A nanobody against a bacterial putative zinc ribbon domain-containing protein

Target sequence: MEERKFCQCCGMPLDKPADAGTEANGSPSADYCRYCYQKGAFTAPDATMDDIIAFNLKFNAENGHPFGPQEEAEKMMRSWFPTLKRWQKA

Starting nanobody, numbered sequentially along the chain: DVQLVESGGGLVHPGGSLRLSCAASGRIFSFYSAGWFRQAPGKDREFVAAIDNIDGSTYYADSVQGRFTISRDNDKNSVYLQMNSLKPEDTAVYYCAAAFRLDQLYSPSGPSYWGRGTQVTVSS

Folding the sequences together gives this model.
């Protein structure tokens, strides 16, 4: 098991306390990042998994490919994201 | 993907006020910080105001500080610019913009999405 945690919505690494989202009482989320989850709710509650993957690919293209080449990043997310807590039941 | 549509521009006398609106489409607009730019005839597009998508922090160009207020309504997928004490120098096409980070909204090269613009004319 890797010690590194990832946002269970968008796959963002949760390396620092500031990366975490917030629960309704303000405590840090164990599962979701600050972009995806605030005050106990998703910030984009109607988003689909495809919407999040497309957002991540646009970010990757515009920010120097931190996730690697576009094709490989997409393949990885399409294989990985269905296992994330937000997407498991969809 | 994301489309941004500005409204609320028009003709106003010096000292007057206008409120610009930017309606965003798309289910992931909450992931973007938003801002306003403007472009006067014959000039480069310039930063006006920006607002962070998470904590709502705001930043303004010196030329509009104290007169303009940016705000955001996540429930309506909308961003606003309240413009008070308007001057002829504020005459421009005003553009809504969206970027991954707040600091990308400080220059015209940073935003990922742009609206089509709305004309503001401040004249006697």
């Amino acid at each position: 098991m890797e010690e590194r945690k990832f946002c269970q919505c968008c796959g963002m690494p949760l390396d620092k306390p500031a990366d975490a989202g917030t629960e309704a009482n303000g405590s840090p989320s164990a599962d979701y990042c600050r972009y995806c989850y605030q005050k106990g709710a998703f910030t984009a509650p109607d988003a689909t998994m495809d919407d999040i993957i497309a957002f991540n690919l646009k970010f990757n293209a515009e920010n120097g490919h931190p996730f690697g080449p576009q094709e490989e990043a997409e393949k990885m997310m399409r294989s990985w994201f269905p296992t994330l807590k937000r997407w498991q039941k969809a | 993907d994301v489309q941004l549509v500005e409204s609320g521009g028009g003709l106003v006398h010096p000292g007057g006020s206008l409120r610009l609106s930017c309606a965003a489409s798309g289910r992931i607009f909450s992931f973007y910080s938003a801002g306003w730019f403007r472009q006067a005839p014959g000039k480069d597009r310039e930063f006006v105001a920006a607002i962070d998508n998470i904590d709502g922090s705001t930043y303004y160009a010196d030329s509009v500080q104290g007169r303009f207020t940016i705000s955001r309504d996540n429930d309506k997928n909308s961003v606003y610019l309240q413009m008070n004490s308007l001057k002829p120098e504020d005459t421009a096409v005003y553009y809504c913009a969206a970027a991954f980070r707040l600091d990308q909204l400080y220059s015209p090269s940073g935003p990922s999405y742009w609206g089509r613009g709305t004309q503001v004319t401040v004249s006697s």

Nothing was measured in the laboratory; every structure and outcome here is a computed prediction.

Variant 1. Consider Ile28Val in the binder's CDR1, which improved predicted binding. Isoleucine had rested against target Asp51 alone, whereas valine touched both Asp51 and Phe55. Binder Ile54 also gained a contact with target Arg34. The shorter branched side chain may have let the loop settle more closely against the target helix. This variant became the current lead.

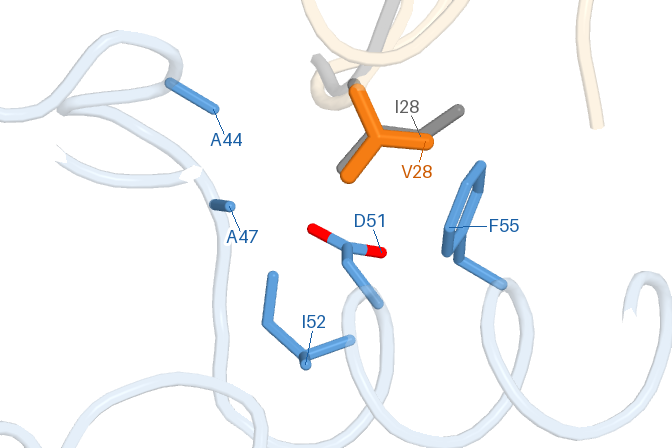
Ile28Val near target Asp51, Ile52 and Phe55, with the old side chain in gray, the new one in orange and target residues in blue. The close-ups each come from a single predicted structure, whose polar contacts are dashed; only those that persist from model to model count as bonds in the text.

Variant 2. Following Val28Lys, Asn53Trp and Phe100Lys, predicted binding fell sharply, and the binder could not be placed reliably. In the current lead, Val28 lay against target Asp51 and Phe55, Asn53 in CDR2 grazed Tyr35, and Phe100 in CDR3 covered Phe55, Lys58, Phe59 and Glu62. Putting two charges beside aromatic surface was probably costly, but the three effects could not be separated. None was kept.

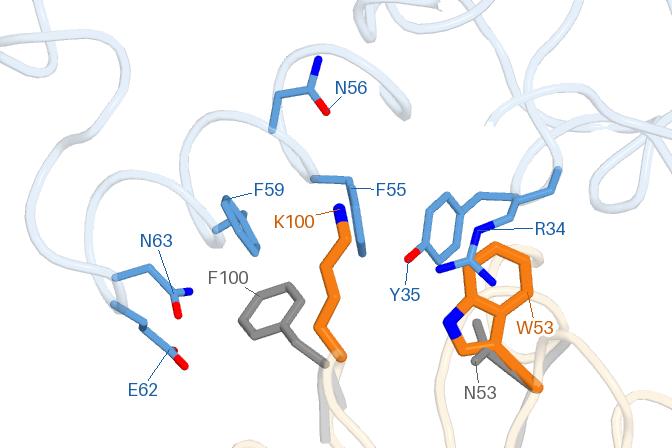
Phe100Lys and Asn53Trp, overlaid on the earlier design's pose, with target Tyr35, Phe55, Phe59 and Glu62.

Variant 3. For Asn53Val, the prediction was a setback. Where asparagine had only brushed target Tyr35, valine packed against it. A nonpolar group on an aromatic ring is ordinarily favorable, so the contacts did not explain the loss. Asn53 stayed.

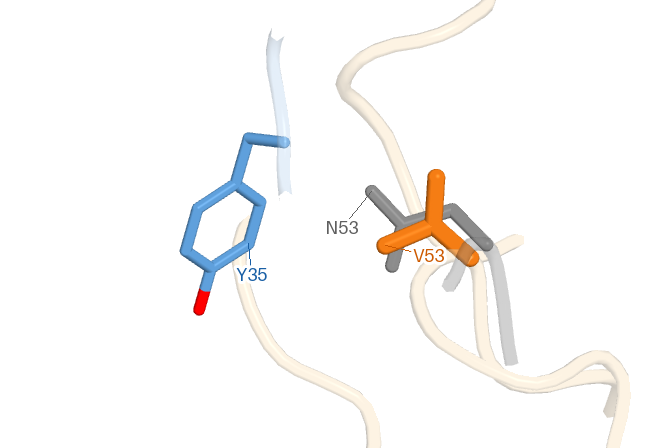
Asn53Val beside target Tyr35.

Variant 4. Tyr113Arg, in CDR3, was judged a loss for predicted binding. Tyrosine had lain against target Lys58, whose long hydrocarbon stem makes a good partner for a ring. Arginine instead brought a positive charge close to the lysine's own. Repulsion and the loss of packing were the likely causes, and Tyr113 was retained.

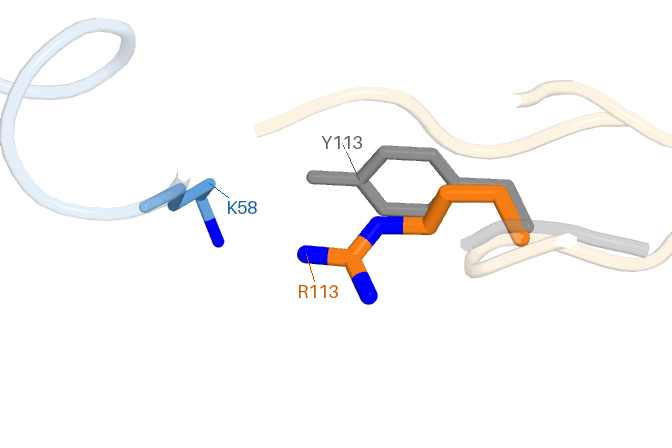
Tyr113Arg beside target Lys58.

Variant 5. Consider Tyr32Arg in CDR1, which greatly worsened predicted binding. The tyrosine had packed against target Phe55, and with arginine no dependable binding pose emerged. A flexible, charged side chain was presumably a poor replacement for a ring on this hydrophobic surface. The current lead stood.

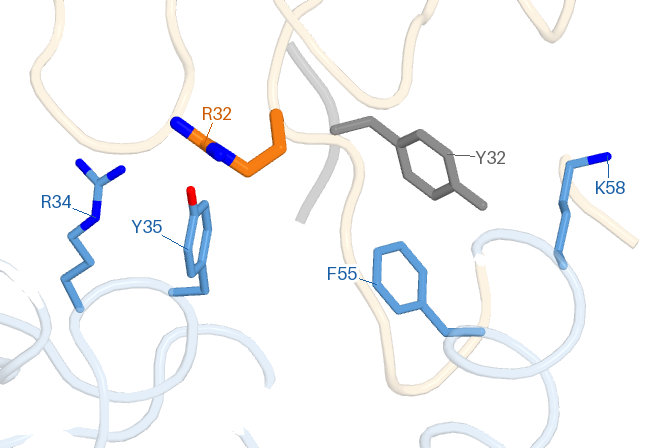
Tyr32Arg, overlaid on the earlier design's pose, with target Arg34, Tyr35, Phe55 and Lys58.

Variant 6. Following Phe100Tyr, the complex showed weaker predicted binding. Tyrosine kept the contacts with target Phe55 and Phe59 and formed a hydrogen bond to Glu62, but gave up phenylalanine's packing against Lys58 and Glu62. The new bond apparently did not repay the lost packing, or the cost of drawing a hydroxyl out of water. Phe100 remained.

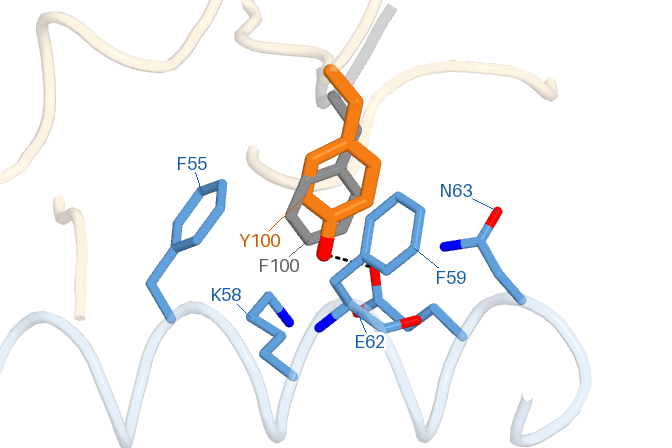
Phe100Tyr among target Phe55, Lys58, Phe59, Glu62 and Asn63.

Variant 7. The computed verdict on Phe31Gln, in CDR1, was a setback. Phenylalanine had reached target Tyr35, Cys36, Ala44, Ile52 and Phe55. Glutamine kept only Ala44 and Phe55, while adding a hydrogen bond to Thr43. Elsewhere, binder Ser30, Ile54 and Phe100 lost their packing against target Thr43, Arg34 and Glu62, respectively. A polar amide seemed ill suited to this largely nonpolar pocket, and it was not adopted.

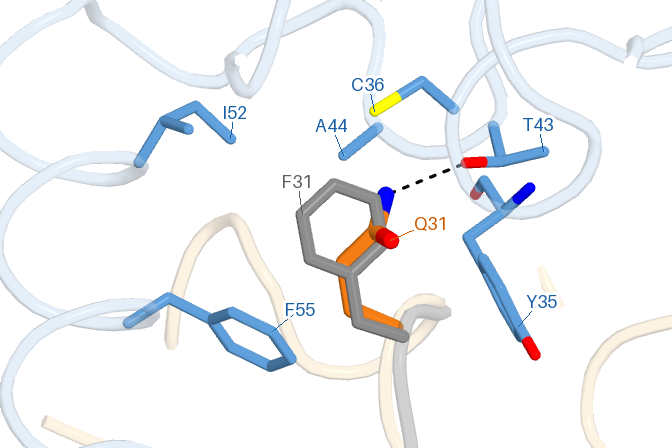
Phe31Gln among target Tyr35, Cys36, Thr43, Ala44, Ile52 and Phe55.

Variant 8. Together, Phe31Leu, Asp103Ser and Gln104Lys were a gain for predicted binding. Leucine touched only target Ala44 and Phe55, as glutamine had, but remained nonpolar. In CDR3, position 103 made no lasting contact before or after, while Lys104 formed a hydrogen bond to target Asn63 that Gln104 had lacked. Binder Arg101 came to rest against target Tyr35, and Ser30 lost its packing on Thr43. The new CDR3 contacts may have helped, but no single substitution could be credited. All three passed into the current lead.

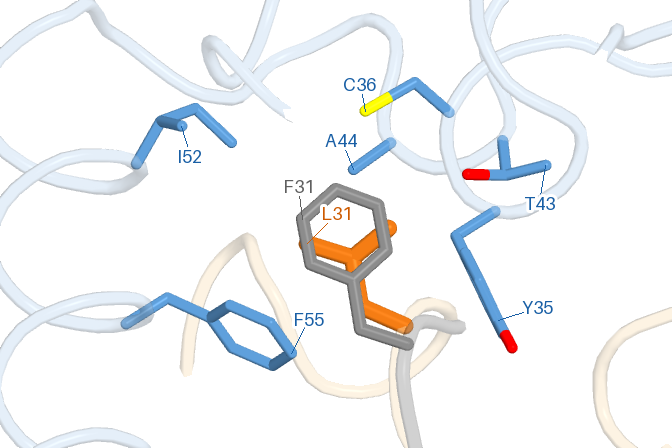
Phe31Leu with target Tyr35, Cys36, Thr43, Ala44, Ile52 and Phe55.

Variant 9. Consider Tyr113Trp, which left predicted binding about the same. Tryptophan lay against target Lys58 just as tyrosine had. Taken with the arginine result, this suggested that an uncharged ring suited the site and that a larger one added nothing. The current lead kept its tyrosine.

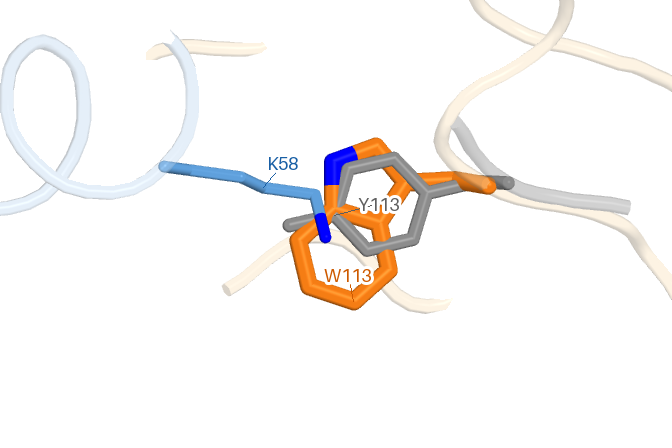
Tyr113Trp beside target Lys58.

Variant 10. Following Val28Gln, Leu31Arg and Ile54Pro, predicted binding was severely impaired, and the binder's placement became uncertain. Val28 and Leu31 had both touched target Phe55, and Ile54 in CDR2 had packed against Arg34 and Tyr35. Two nonpolar contacts were thus handed to polar or charged groups, while proline constrained the CDR2 backbone. Any of these could have been responsible, and all were discarded.

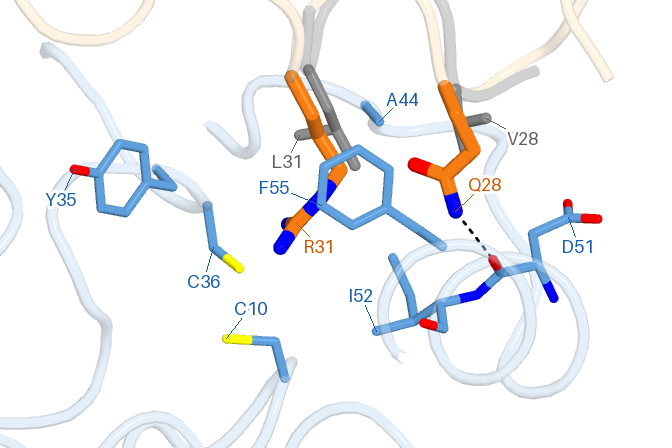
Leu31Arg and Val28Gln with target Tyr35, Ala44, Asp51, Ile52 and Phe55.

Variant 11. For Tyr106Gly, in CDR3, the prediction was a neutral change. Neither residue made a sustained contact with the target, which probably explained why a whole aromatic side chain could be removed with so little effect. The substitution was not carried forward.

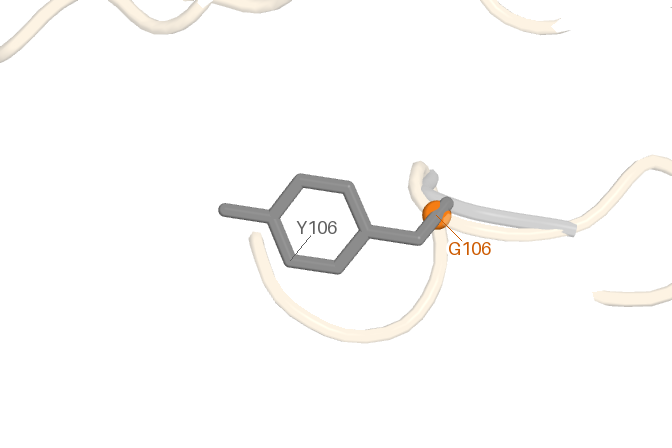
Tyr106Gly, with no target residue close enough to be drawn.

Variant 12. Tyr32Arg, now made in the current lead from variant 8, was a large loss for predicted binding. Once more, replacing the ring that lay on target Phe55 left no trustworthy pose. The intervening changes in CDR1 and CDR3 had evidently not made arginine tolerable here, and Tyr32 stayed.

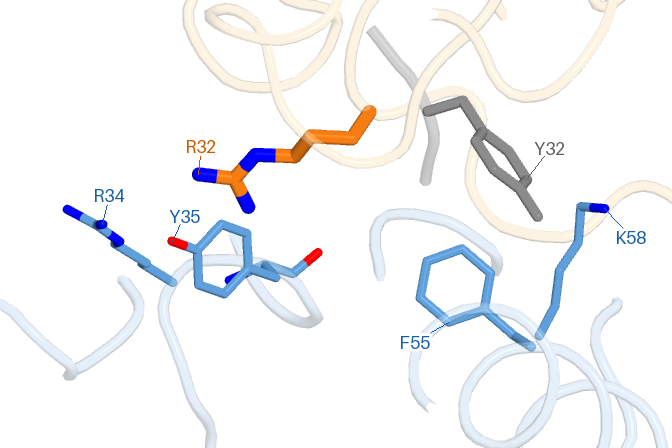
Tyr32Arg, superposed on the earlier design's pose, with target Arg34, Tyr35, Phe55 and Lys58.

Variant 13. Consider Phe100Val, which weakened predicted binding greatly. Valine touched the same target residues as phenylalanine: Phe55, Lys58 and Phe59. Around it, binder Tyr32 gained packing on Lys58, Arg101 reached Phe59, and Lys104 formed a hydrogen bond to the backbone of Glu62. In CDR1, however, Arg27 lost its packing on target Asp51, and Val28 lost Phe55. The smaller side chain may have filled the site poorly and allowed the binder to shift. Phe100 was retained.

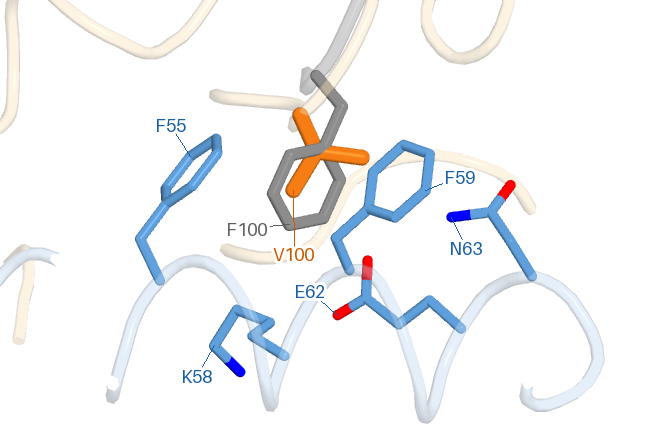
Phe100Val among target Phe55, Lys58, Phe59, Glu62 and Asn63.

Variant 14. Following Tyr32Ser, the complex showed a steep fall in predicted binding. Serine scarcely reached target Phe55, against which tyrosine had packed. Since a small neutral residue and a long charged one had both fared badly, the likeliest common cause was the loss of the ring. The current lead was unchanged.

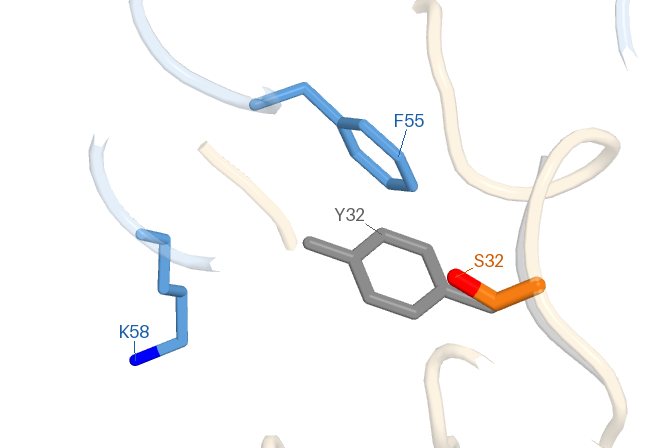
Tyr32Ser near target Phe55 and Lys58.

Variant 15. The computed verdict on Val28Thr, Leu31Phe and Lys104Tyr was a major setback. Threonine, similar to valine in shape but polar, kept target Asp51 and lost Phe55. Phe31 added Cys36 and Ile52 to leucine's contacts, and Tyr104 preserved the hydrogen bond to Asn63. The lost Phe55 contact may have contributed, though earlier designs had tolerated both its absence and Phe31. The contacts did not account for so large a fall, and none of the substitutions was kept.

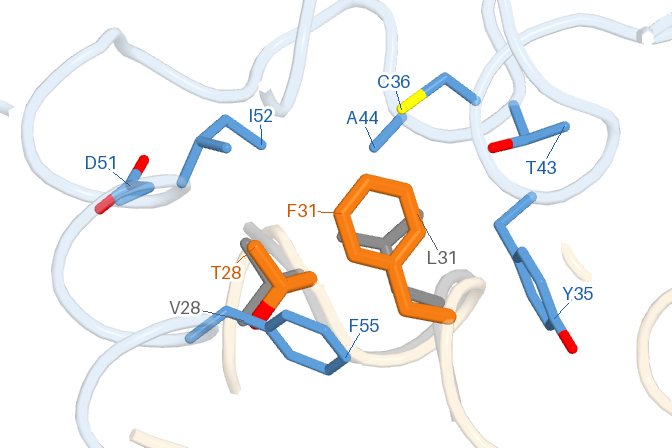
Leu31Phe and Val28Thr with target Cys36, Ala44, Asp51, Ile52 and Phe55.

Variant 16. Pro111Val, in CDR3, was a gain for predicted binding. Neither residue held a steady contact with the target, and the one addition lay elsewhere, between binder Ile54 and target Gln38. The effect was presumably indirect. Removing proline's backbone constraint may have let the loop, including neighboring Ser112 and Tyr113, sit more favorably. This variant became the current lead.

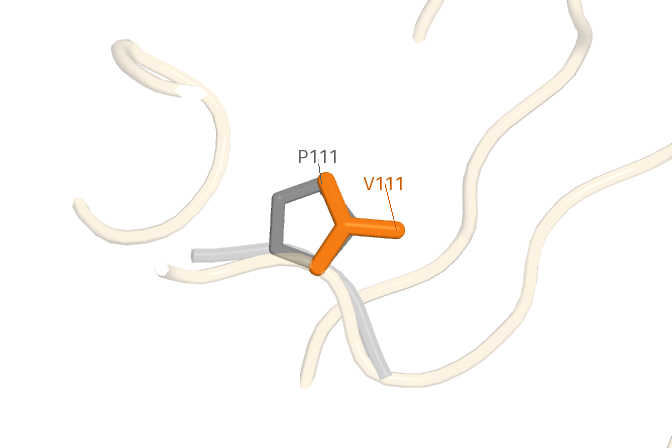
Pro111Val, with no target residue near enough to be shown.

The best design overall was variant 16, which carried Ile28Val, Phe31Leu, Asp103Ser, Gln104Lys and Pro111Val. Its predicted binding was far better than that of the starting nanobody, and its interface was modelled with confidence.

Final sequence: DVQLVESGGGLVHPGGSLRLSCAASGRVFSLYSAGWFRQAPGKDREFVAAIDNIDGSTYYADSVQGRFTISRDNDKNSVYLQMNSLKPEDTAVYYCAAAFRLSKLYSPSGVSYWGRGTQVTVSS

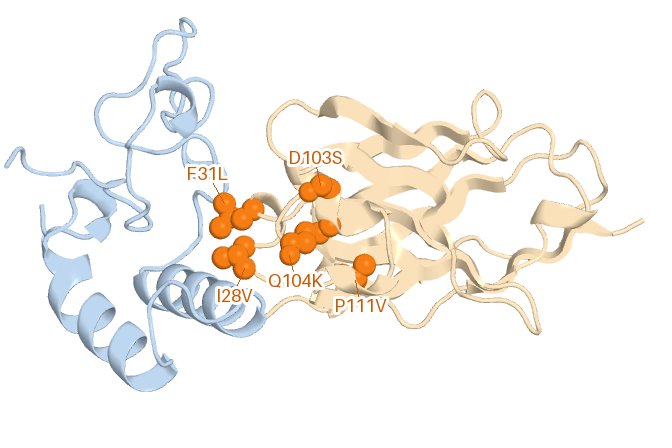
The final complex, with the target in pale blue, the binder in pale orange and the side chains that differ from the start as orange spheres.

Above all, the predictions favored nonpolar cover for the target's helical Phe55, supplied by binder positions 28, 31, 32 and 100. Position 32 did best with its aromatic ring. Position 100, which also met target Lys58 and Phe59, preferred phenylalanine to both tyrosine and valine. Valine was better than isoleucine at 28. Position 31 accepted phenylalanine or leucine, although leucine was only ever introduced alongside other substitutions. At 113, an uncharged ring, either tyrosine or tryptophan, suited target Lys58.

Around this core, the final model held a salt bridge from binder Arg27 to target Asp51. Hydrogen bonds ran from binder Ser30, Arg101, Lys104 and Ser112 to the target's Thr43 backbone, Tyr35, Asn63 and Glu62, respectively, and binder Ile54 lay against target Arg34, Tyr35 and Gln38. None of these positions was tested alone. Away from direct contact, valine was favored over proline at 111, and the side chain at 106 appeared dispensable.

The predictions argued against charged or more polar replacements around target Phe55, a positive charge beside target Lys58, small side chains at binder positions 32 and 100, and valine at 53. They also disfavored trading hydrophobic packing for a new hydrogen bond, which lowered predicted binding at both 31 and 100.